The target is the preprotein translocase subunit SecA from Burkholderia, possibly a single domain of it.

Target sequence: MLSPHEFSMLLRVARAPDSVDPSNPAFAVLVEKRLVDDTQVRMNAVAARPALTPIGQMLLARFDEAA

Starting antibody Fv, with heavy (HC) and light (LC) chains each numbered sequentially: VH: EVQLVESGGGLVQPGGSLRLSCAASGFTFSRYWMNWVRQAPGKGLEWVGEIFKITDSVTTHYAESVKGRFTISRDDSKNSLYLQMNSLKTEDTAVYYCARLKISRTSDDKVSFSFDPWGQGTTVTVSS VL: DIVMTQTPLSLSVTPGQPASISCKSSQSLDHPDAATSLNWVLQKPGQSPQRLIYEVSNRASGVPDRFSGSGSGTDFTLKISRVEAEDVGVYYCMQHYEEPTFGQGTKLEIK

Modelled complex:
């Protein structure tokens, strides 16, 4: 189940990836569901940042309608 | 106007099966997570389960009381949500509502979840 | 599961008088990464449920400003400043912090 915490983390990855705490459980759920790519973060690469996968981008785009 | 209309309710014996439908109109159905909620006679509301679909992947979750017996599915080409109920018990007697998940955002990238709209309901009676 | 407890379960109010309904959750509904998914749902006699208040305090479209929601953590309140005859029904609080659960409902009647 994607809760408000996981969905909010999806938005944070999209808009402010440098602010993401990779130890946050919501981030792990997004990686598990393949909505976020954590490859650079796991490898401790220089300038490592999490990113949305193409599937994560499509999910977010579906919910860009006004409330 | 955004609308949800359930159908398929009726009288069924314990151990029987029944399939409910929810017809959606007035919004892009494929973009929304959908839910089933039920209300036993004279009782409160109880969440039954959820479904959404990303590309070819379907995600469902169920309340423990129905897990293994109920299956939620959707057909986005028909703007329709379904609830297949098997191994029905008398405690499954209720009015069944479909509900659309509404995701609301704040300016600081936080969201909240609510249900809007709700359907009109369809009645399931499980009785010998 | 998060248990939602409403008080009172029944409320009889003279028209024009205020009403207040309490909702308490078995754990905090606040999360640093999300907005608070505490909602109020109204079921008028013979009707399906309808969204009344979402995210603690936001009125759904068409809901009069005499309805207000407040609270945080585990304690939430719905207030009606001046009850009208059309307000009769059962009011449910509902959380969607995780798997959704509902309070028992508060039946509002006109005295």
């Amino acid at each position: 189940m994607l809760s408000p915490h996981e969905f909010s983390m999806l938005l944070r990855v999209a808009r402010a990836p440098d602010s993401v705490d990779p130890s946050n459980p919501a981030f792990a759920v997004l990686v598990e569901k393949r909505l976020v790519d954590d490859t650079q973060v796991r490898m401790n690469a220089v300038a490592a940042r999490p990113a949305l996968t193409p599937i994560g981008q499509m999910l977010l785009a579906r919910f860009d309608e006004a409330a | 106007e955004v609308q949800l209309v359930e159908s398929g309710g009726g009288l069924v014996q314990p151990g029987g099966s029944l399939r409910l439908s929810c017809a959606a109109s007035g919004f892009t159905f494929s973009r929304y997570w959908m839910n089933w909620v039920r209300q036993a006679p004279g009782k409160g509301l109880e969440w039954v389960g959820e479904i959404f679909k990303i590309t070819d992947s379907v995600t469902t979750h169920y309340a423990e009381s129905v897990k293994g017996r109920f299956t939620i599915s959707r057909d986005d080409s028909k703007n329709s949500l379904y609830l297949q109920m098997n191994s029905l018990k008398t405690e499954d007697t209720a009015v069944y509502y479909c509900a659309r998940l509404k995701i609301s955002r704040t300016s600081d990238d936080k969201v909240s979840f609510s249900f809007d709209p709700w359907g009109q309901g369809t009645t399931v009676t499980v009785s010998s | 599961d998060i248990v939602m407890t409403q008080t009172p379960l029944s409320l009889s109010v003279t028209p024009g008088q205020p009403a207040s309904i309490s909702c308490k959750s078995s754990q905090s509904l606040d999360h640093p990464d999300a907005a608070t998914s505490l909602n109020w749902v109204l079921q008028k006699p013979g009707q399906s449920p309808q969204r009344l208040i979402y995210e603690v305090s936001n009125r759904a479209s068409g809901v009069p400003d005499r309805f207000s929601g407040s609270g945080s953590g585990t304690d939430f309140t719905l207030k009606i400043s001046r009850v009208e005859a059309e307000d009769v029904g059962v009011y449910y609080c509902m959380q969607h912090y995780e798997e959704p659960t509902f309070g028992q409902g508060t039946k509002l009647e006109i005295k």

All structures and binding effects here are computed predictions, not experimental findings.

## Variant 1: HC 31 and 102

The edits are HC Arg31→Asn and HC Lys102→Tyr. The arginine lies against target Arg62, and the lysine grazes target Ala67. Predicted affinity improves over the starting design, so this variant becomes the template for further edits.

HC Asn31 still meets target Arg62, while HC Tyr102 has no steady contact. HC Tyr32 gains target Ala66, and HC Arg105 gains target Phe63. Removing a positive charge beside an arginine plausibly helps, though either edit could be responsible.

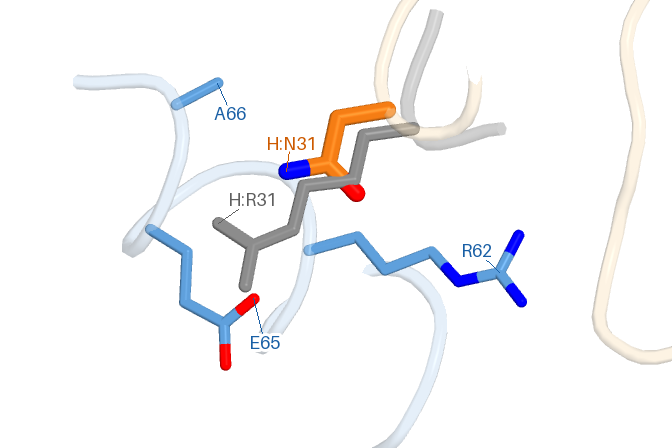
HC Arg31→Asn near target Arg62, Glu65 and Ala66, with the old side chain gray, the new one orange and target residues blue. The close-ups each come from a single predicted structure, whose polar contacts are dashed; the discussion ignores those that don't recur across predictions.

## Variant 2: HC 30 and LC 34

HC Ser30→His changes a residue at the edge of target Arg62, and LC Ala34→Lys changes one resting on target Pro4 and His5. If both are made, binding is likely to be far poorer, so the template stays.

No reliable bound arrangement emerges. Lysine may be too long for the alanine's space, but there are no contacts to check that against.

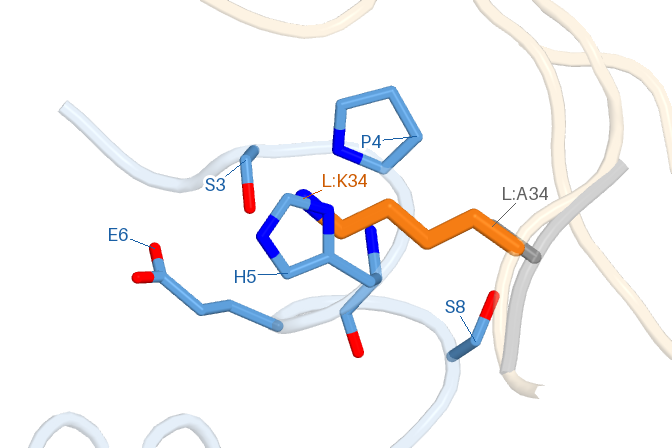
LC Ala34→Lys, overlaid on the earlier design's pose, near target Pro4, His5 and Glu6.

## Variant 3: HC 112 and LC 100

HC Ser112→Val and LC Pro100→Ser replace residues that only brush target Pro4 and Met1, respectively. After these edits, the binder likely binds much more loosely, and both are dropped.

The complex cannot be placed with confidence. Since neither original residue offers much contact, one or both may instead support loop shape.

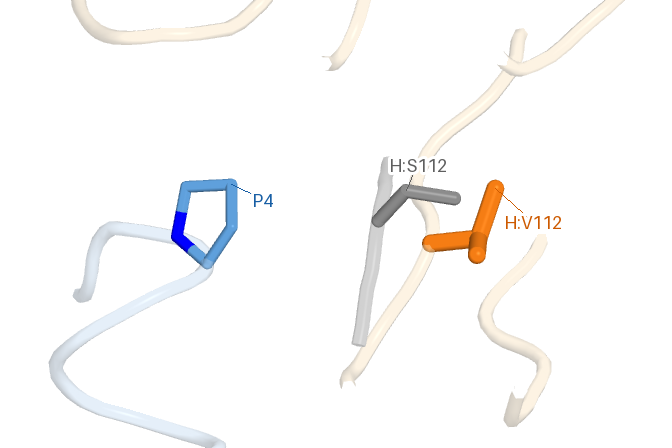
HC Ser112→Val beside target Pro4.

## Variant 4: HC 55 and LC 98

The pair is HC Thr55→Arg and LC Glu98→Pro. The threonine sits on target Met58, and the glutamate just reaches target Met1. Were the binder to take these on, the expected result would be a large loss of binding, so neither is kept.

The pose is again uncertain. Repulsion from target Arg62 and a proline-distorted LC loop are both possible causes.

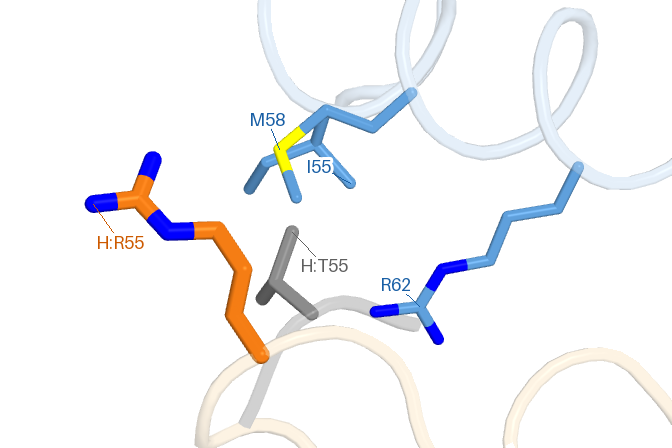
HC Thr55→Arg near target Ile55, Met58 and Arg62.

## Variant 5: HC 110

The binder is altered by HC Lys110→Leu, at a residue skimming target Ser8. Its predicted grip stays about as it was, and the template is unchanged.

Leucine is equally peripheral, suggesting that this side chain matters little. HC Ile54 loses its packing against target Ile55, as does LC Tyr97 against target His5, at no evident cost.

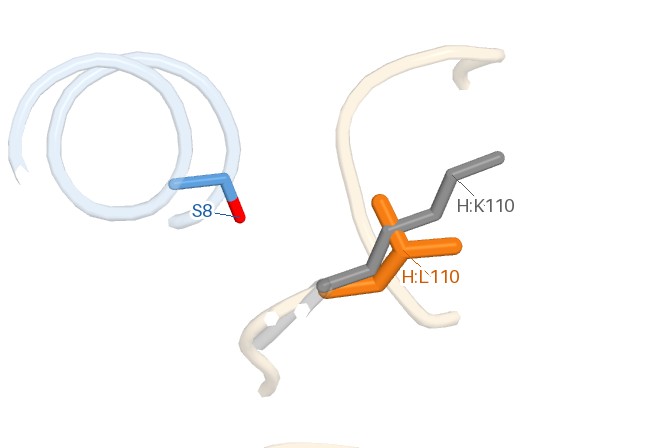
HC Lys110→Leu beside target Ser8.

## Variant 6: HC 31 and 55

HC Asn31→Lys and HC Thr55→Leu replace residues touching target Arg62 and Met58, respectively. The call is that predicted binding is down, and both are set aside.

The old contacts survive, and HC Lys31 adds a salt bridge to target Glu65. HC Phe52 also gains target Leu59, and LC Glu99 gains target Met1. Positive charge beside target Arg62 may outweigh these additions, though the leucine could also be at fault.

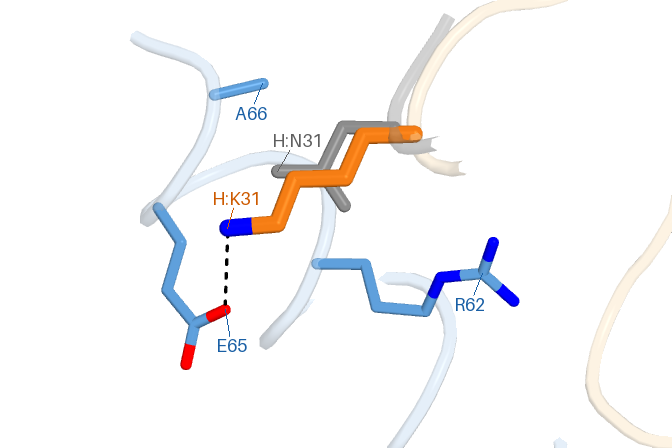
HC Asn31→Lys near target Arg62, Glu65 and Ala66.

## Variant 7: HC 52 and 55

HC Phe52→Glu replaces a ring that hardly reaches target Met1, and HC Thr55→Pro replaces the contact with target Met58. Modelled affinity improves over the template, and both edits carry forward.

HC Glu52 lies against target Met1 and Leu2, hydrogen-bonds to the latter's backbone and forms a salt bridge with target Lys33. HC Pro55 spans target Ile55, Met58, Leu59 and Arg62, while HC Trp47 leaves target Met1. A matched charge and a compact ring on a mostly nonpolar helix face both make sense, but their shares cannot be separated.

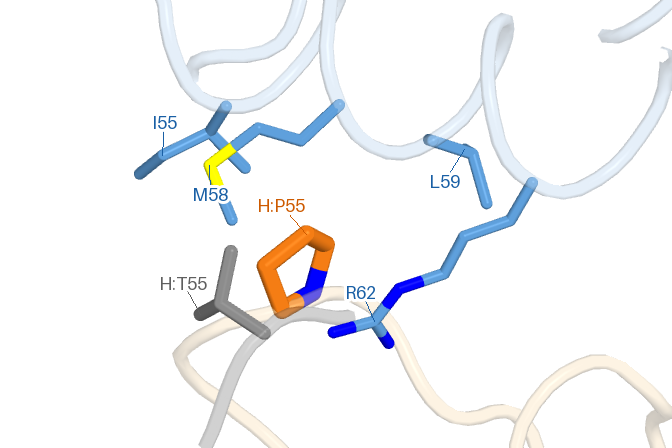
HC Thr55→Pro with target Ile55, Met58, Leu59 and Arg62.

## Variant 8: HC 53 and 57

Next come HC Lys53→Ser and HC Ser57→Glu. The lysine sits near the like charge of target Arg62, and the original serine has no stable partner. With these edits, binding is likely to be better, making this the new template.

HC Ser53 only grazes target Leu59 and Arg62. HC Glu57 forms a salt bridge with target Lys33, and HC Asn31 gains a hydrogen bond to target Glu65. The likely explanation is a repulsion removed, an attraction added, or both.

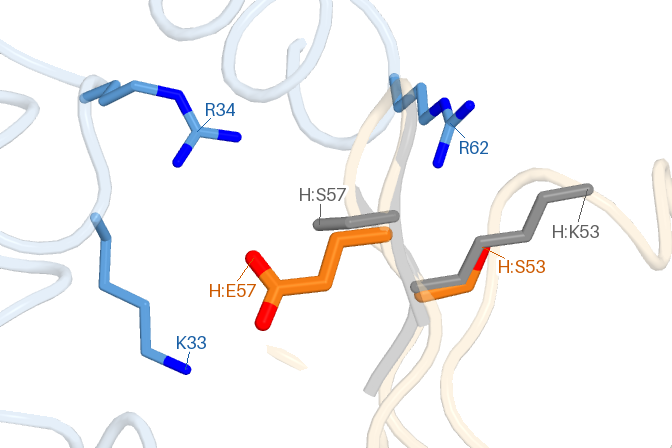
HC Lys53→Ser and HC Ser57→Glu with target Lys33, Arg34 and Arg62.

## Variant 9: HC 111 and LC 34

This variant combines HC Val111→Leu and LC Ala34→Thr. The valine touches target Phe7 and Ser8, with a backbone hydrogen bond to the latter, and the alanine meets target Pro4 and His5. After the edits, the binder likely binds far more loosely, so the template stands.

Those contacts all persist, and LC Asp33 gains a salt bridge to target Arg12, so the contacts do not explain the drop. Crowding by the larger side chains is one possibility.

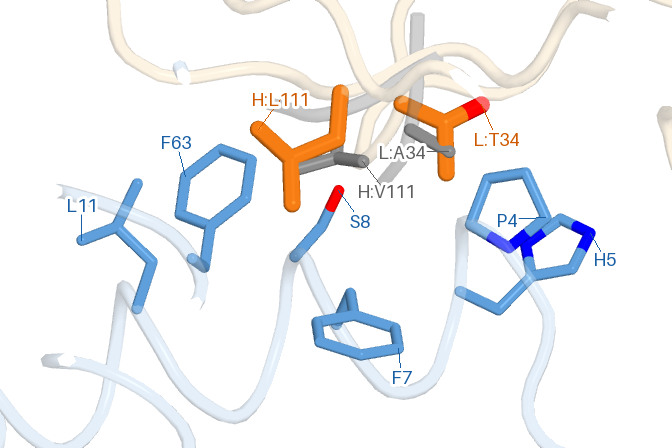
HC Val111→Leu and LC Ala34→Thr with target Pro4, His5, Phe7 and Ser8.

## Variant 10: HC 31 and 55

HC Asn31→Tyr changes the partner of target Arg62 and Glu65, while HC Pro55→His changes the ring spanning target Ile55 to Arg62. Taking on both would bring no real change in predicted binding, and neither is adopted.

Tyrosine keeps both partners, hydrogen bond included. Histidine holds target Ile55 and Met58 only, and HC Ile54 shifts from target Leu59 to Leu35. Both sites may tolerate larger neutral rings, or the effects may cancel.

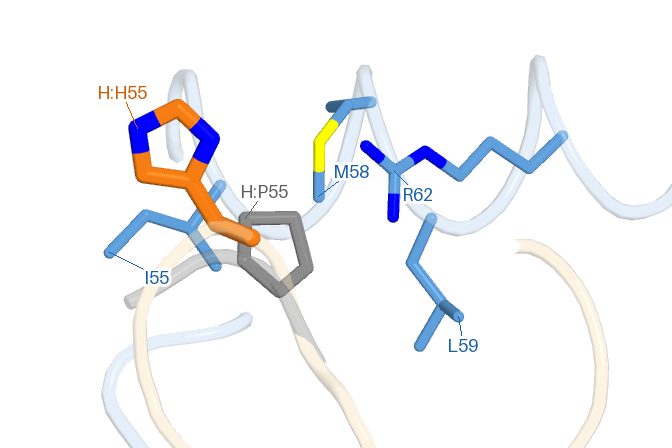
HC Pro55→His with target Ile55, Met58, Leu59 and Arg62.

## Variant 11: HC 111 and LC 34

The binder is altered by HC Val111→Leu, against target Phe7 and Ser8, and LC Ala34→Val, against target Pro4 and His5. Its modelled grip is greatly loosened, and the edits are discarded.

HC Leu111 keeps target Phe7 but loses the backbone bond to target Ser8. HC Arg105 leaves target Phe63, and LC Asp33 trades its hydrogen bond with target Asn24 for a salt bridge to target Arg12. Crowding again seems plausible. Leucine is shared with variant 9, but both variants also enlarge LC 34.

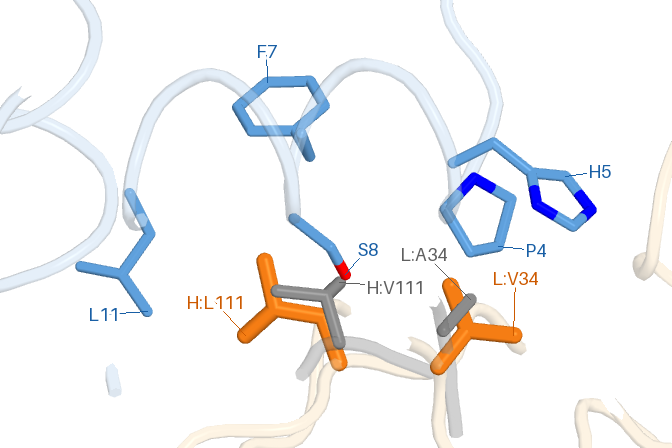
HC Val111→Leu and LC Ala34→Val with target Pro4, His5, Phe7 and Ser8.

## Variant 12: HC 54

HC Ile54→Thr puts a smaller, polar residue where isoleucine leans on target Leu59. Predicted affinity is retained, and the template keeps isoleucine.

Threonine touches target Leu35 instead, and HC Asp56 gains a salt bridge to target Arg34. This looks like an even trade.

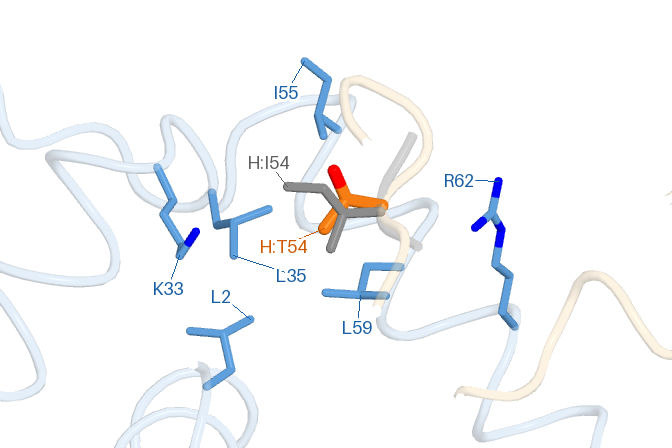
HC Ile54→Thr near target Leu35, Ile55 and Leu59.

## Variant 13: LC 31 and 97

LC His31→Thr and LC Tyr97→His both replace residues lying against target His5, the tyrosine with a backbone hydrogen bond too. If they are made, binding is likely to be comparable, so the template remains.

LC Thr31 keeps the packing and adds a hydrogen bond to target His5, while LC His97 merely skims target Ser3, Pro4 and His5. The gain may offset the loss.

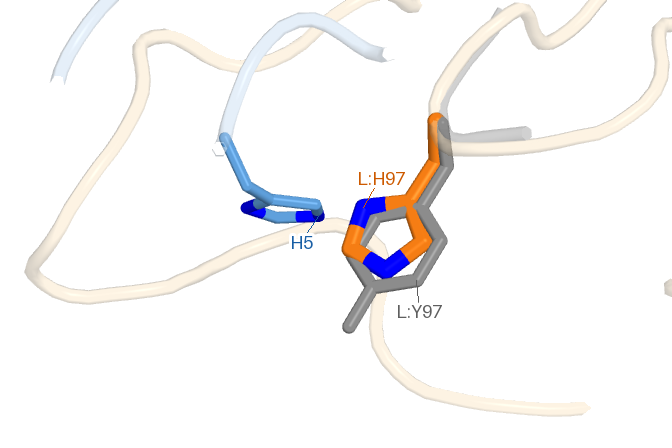
LC Tyr97→His beside target His5.

## Variant 14: HC 59

HC Thr59→Ser trims a residue on the fringe of target Lys33. Afterward, the binder likely binds as before, and the edit is not carried forward.

Serine makes the same marginal contact, so the missing methyl group probably contributes little.

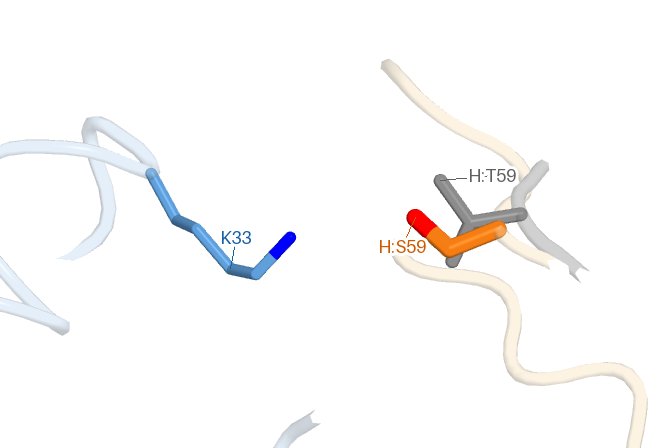
HC Thr59→Ser beside target Lys33.

## Variant 15: HC 106

HC Thr106→Ser changes a CDR-H3 residue with no lasting target contact. The predicted result of taking it on is an improvement in binding, and it joins the template.

Serine has no steady contact either. However, HC Asp108 replaces HC Asp109 against target Arg15 and forms a salt bridge there, and the bridge from HC Glu52 to target Lys33 reappears. This lone edit earns the credit, probably by letting the loop settle differently.

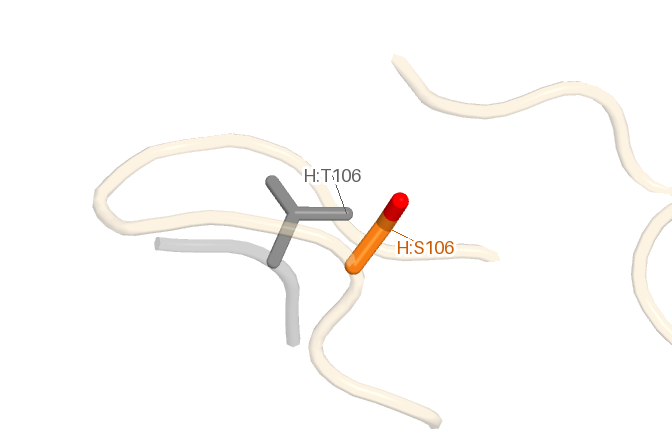
HC Thr106→Ser, with no target residue close enough to draw.

## Variant 16: HC 30 and 111

The binder takes HC Ser30→Asp, at the margin of target Arg62, and HC Val111→Ile, where valine now touches target Pro4 and Phe7 and bonds to target Ser8. Its computed grip is loosened, so neither edit stays.

Aspartate remains marginal. Isoleucine keeps valine's contacts and adds packing on target Ser8, but HC Asp108 loses target Arg15, and HC Asp109 no longer packs against target Arg12. Extra bulk may displace the loop, although the aspartate cannot be cleared of blame.

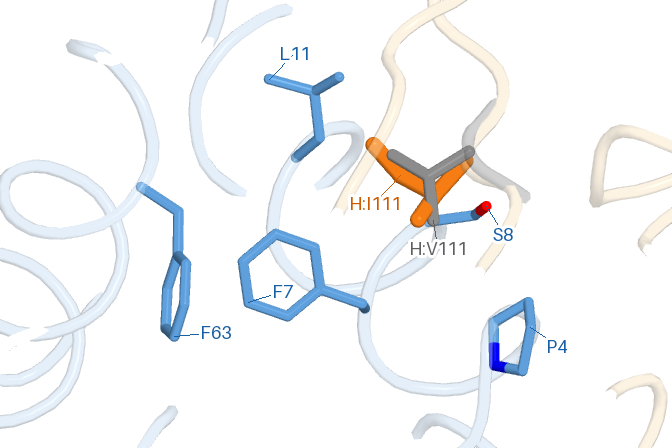
HC Val111→Ile near target Pro4, Phe7 and Ser8.

## Variant 17: HC 53 and 105

HC Ser53→Lys changes a residue brushing target Leu59 and Arg62. HC Arg105→Ile changes one that lies along target Leu11 and Phe63 and forms a salt bridge with target Asp64. The call here is that expected binding is down, and the template holds.

Isoleucine retains only target Leu11, lysine remains peripheral, and HC Glu52 loses its bridge to target Lys33. Losing arginine's reach and charge probably hurts, as may restoring a positive charge near target Arg62.

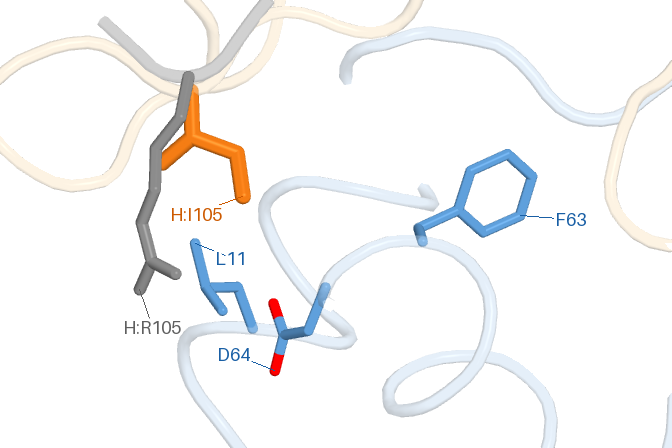
HC Arg105→Ile with target Leu11, Phe63 and Asp64.

## Variant 18: HC 32 and 55

HC Tyr32→Ile replaces a ring on target Ala66, and HC Pro55→Asp replaces the one across target Ile55, Met58, Leu59 and Arg62. Predicted affinity is diminished versus the template, and both are rejected.

Isoleucine scarcely reaches target Ala66, and aspartate keeps only target Met58. The bonds from HC Asn31 to target Glu65 and HC Glu52 to target Lys33 also disappear. Reduced packing and a charge on a nonpolar patch are both plausible costs.

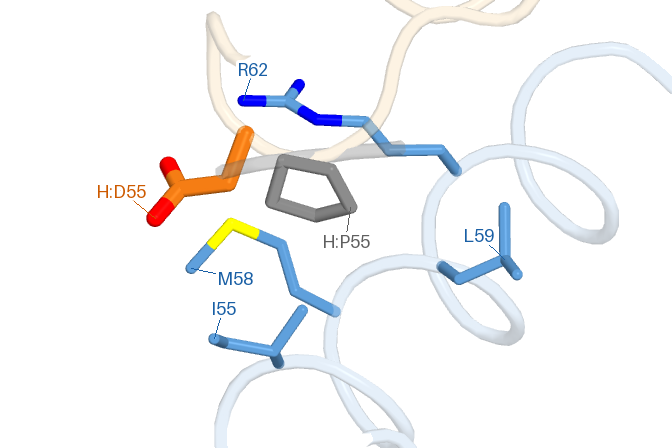
HC Pro55→Asp with target Ile55, Met58, Leu59 and Arg62.

## What the predictions favor

The best design is variant 15, which has a confidently modelled interface and is predicted to bind far better than the start. Its edits are all in HC: Arg31→Asn, Phe52→Glu, Lys53→Ser, Thr55→Pro, Ser57→Glu, Lys102→Tyr and Thr106→Ser.

Final sequence: VH: EVQLVESGGGLVQPGGSLRLSCAASGFTFSNYWMNWVRQAPGKGLEWVGEIESIPDEVTTHYAESVKGRFTISRDDSKNSLYLQMNSLKTEDTAVYYCARLYISRSSDDKVSFSFDPWGQGTTVTVSS VL: DIVMTQTPLSLSVTPGQPASISCKSSQSLDHPDAATSLNWVLQKPGQSPQRLIYEVSNRASGVPDRFSGSGSGTDFTLKISRVEAEDVGVYYCMQHYEEPTFGQGTKLEIK

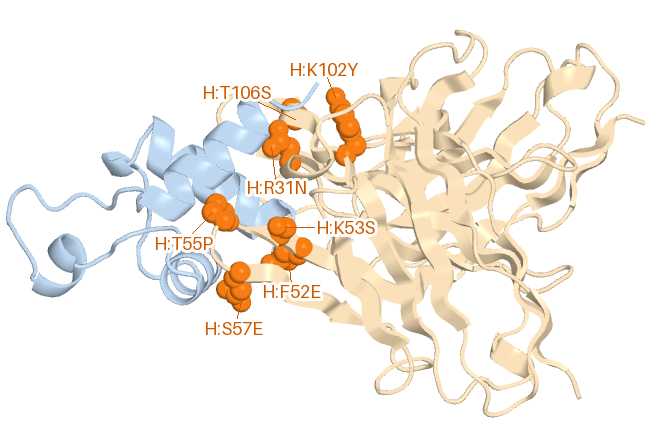
The final complex, with the target pale blue, the binder pale orange and side chains that differ from the start as orange spheres.

The predictions favor acidic residues facing the target's basic ones: HC Glu52 and Glu57 at target Lys33, HC Asp56 at target Arg34, HC Asp108 at target Arg15, and HC Asp109 and LC Asp33 at target Arg12. Near target Arg62, they prefer neutral residues at HC 31 and 53, with proline at HC 55 covering the nonpolar helix face. Serine at HC 106 seems to help indirectly.

They also favor keeping HC Trp33, Ile103, Val111 and Phe113 as a nonpolar cluster around target Phe7, HC Tyr32 on target Ala66, and the long HC Arg105 reaching target Asp64. The things to avoid, inferred from paired edits, are positive charge at HC 31 or 53, either charge at HC 55, added bulk at HC 111 or LC 34, and proline swaps in CDR-L3.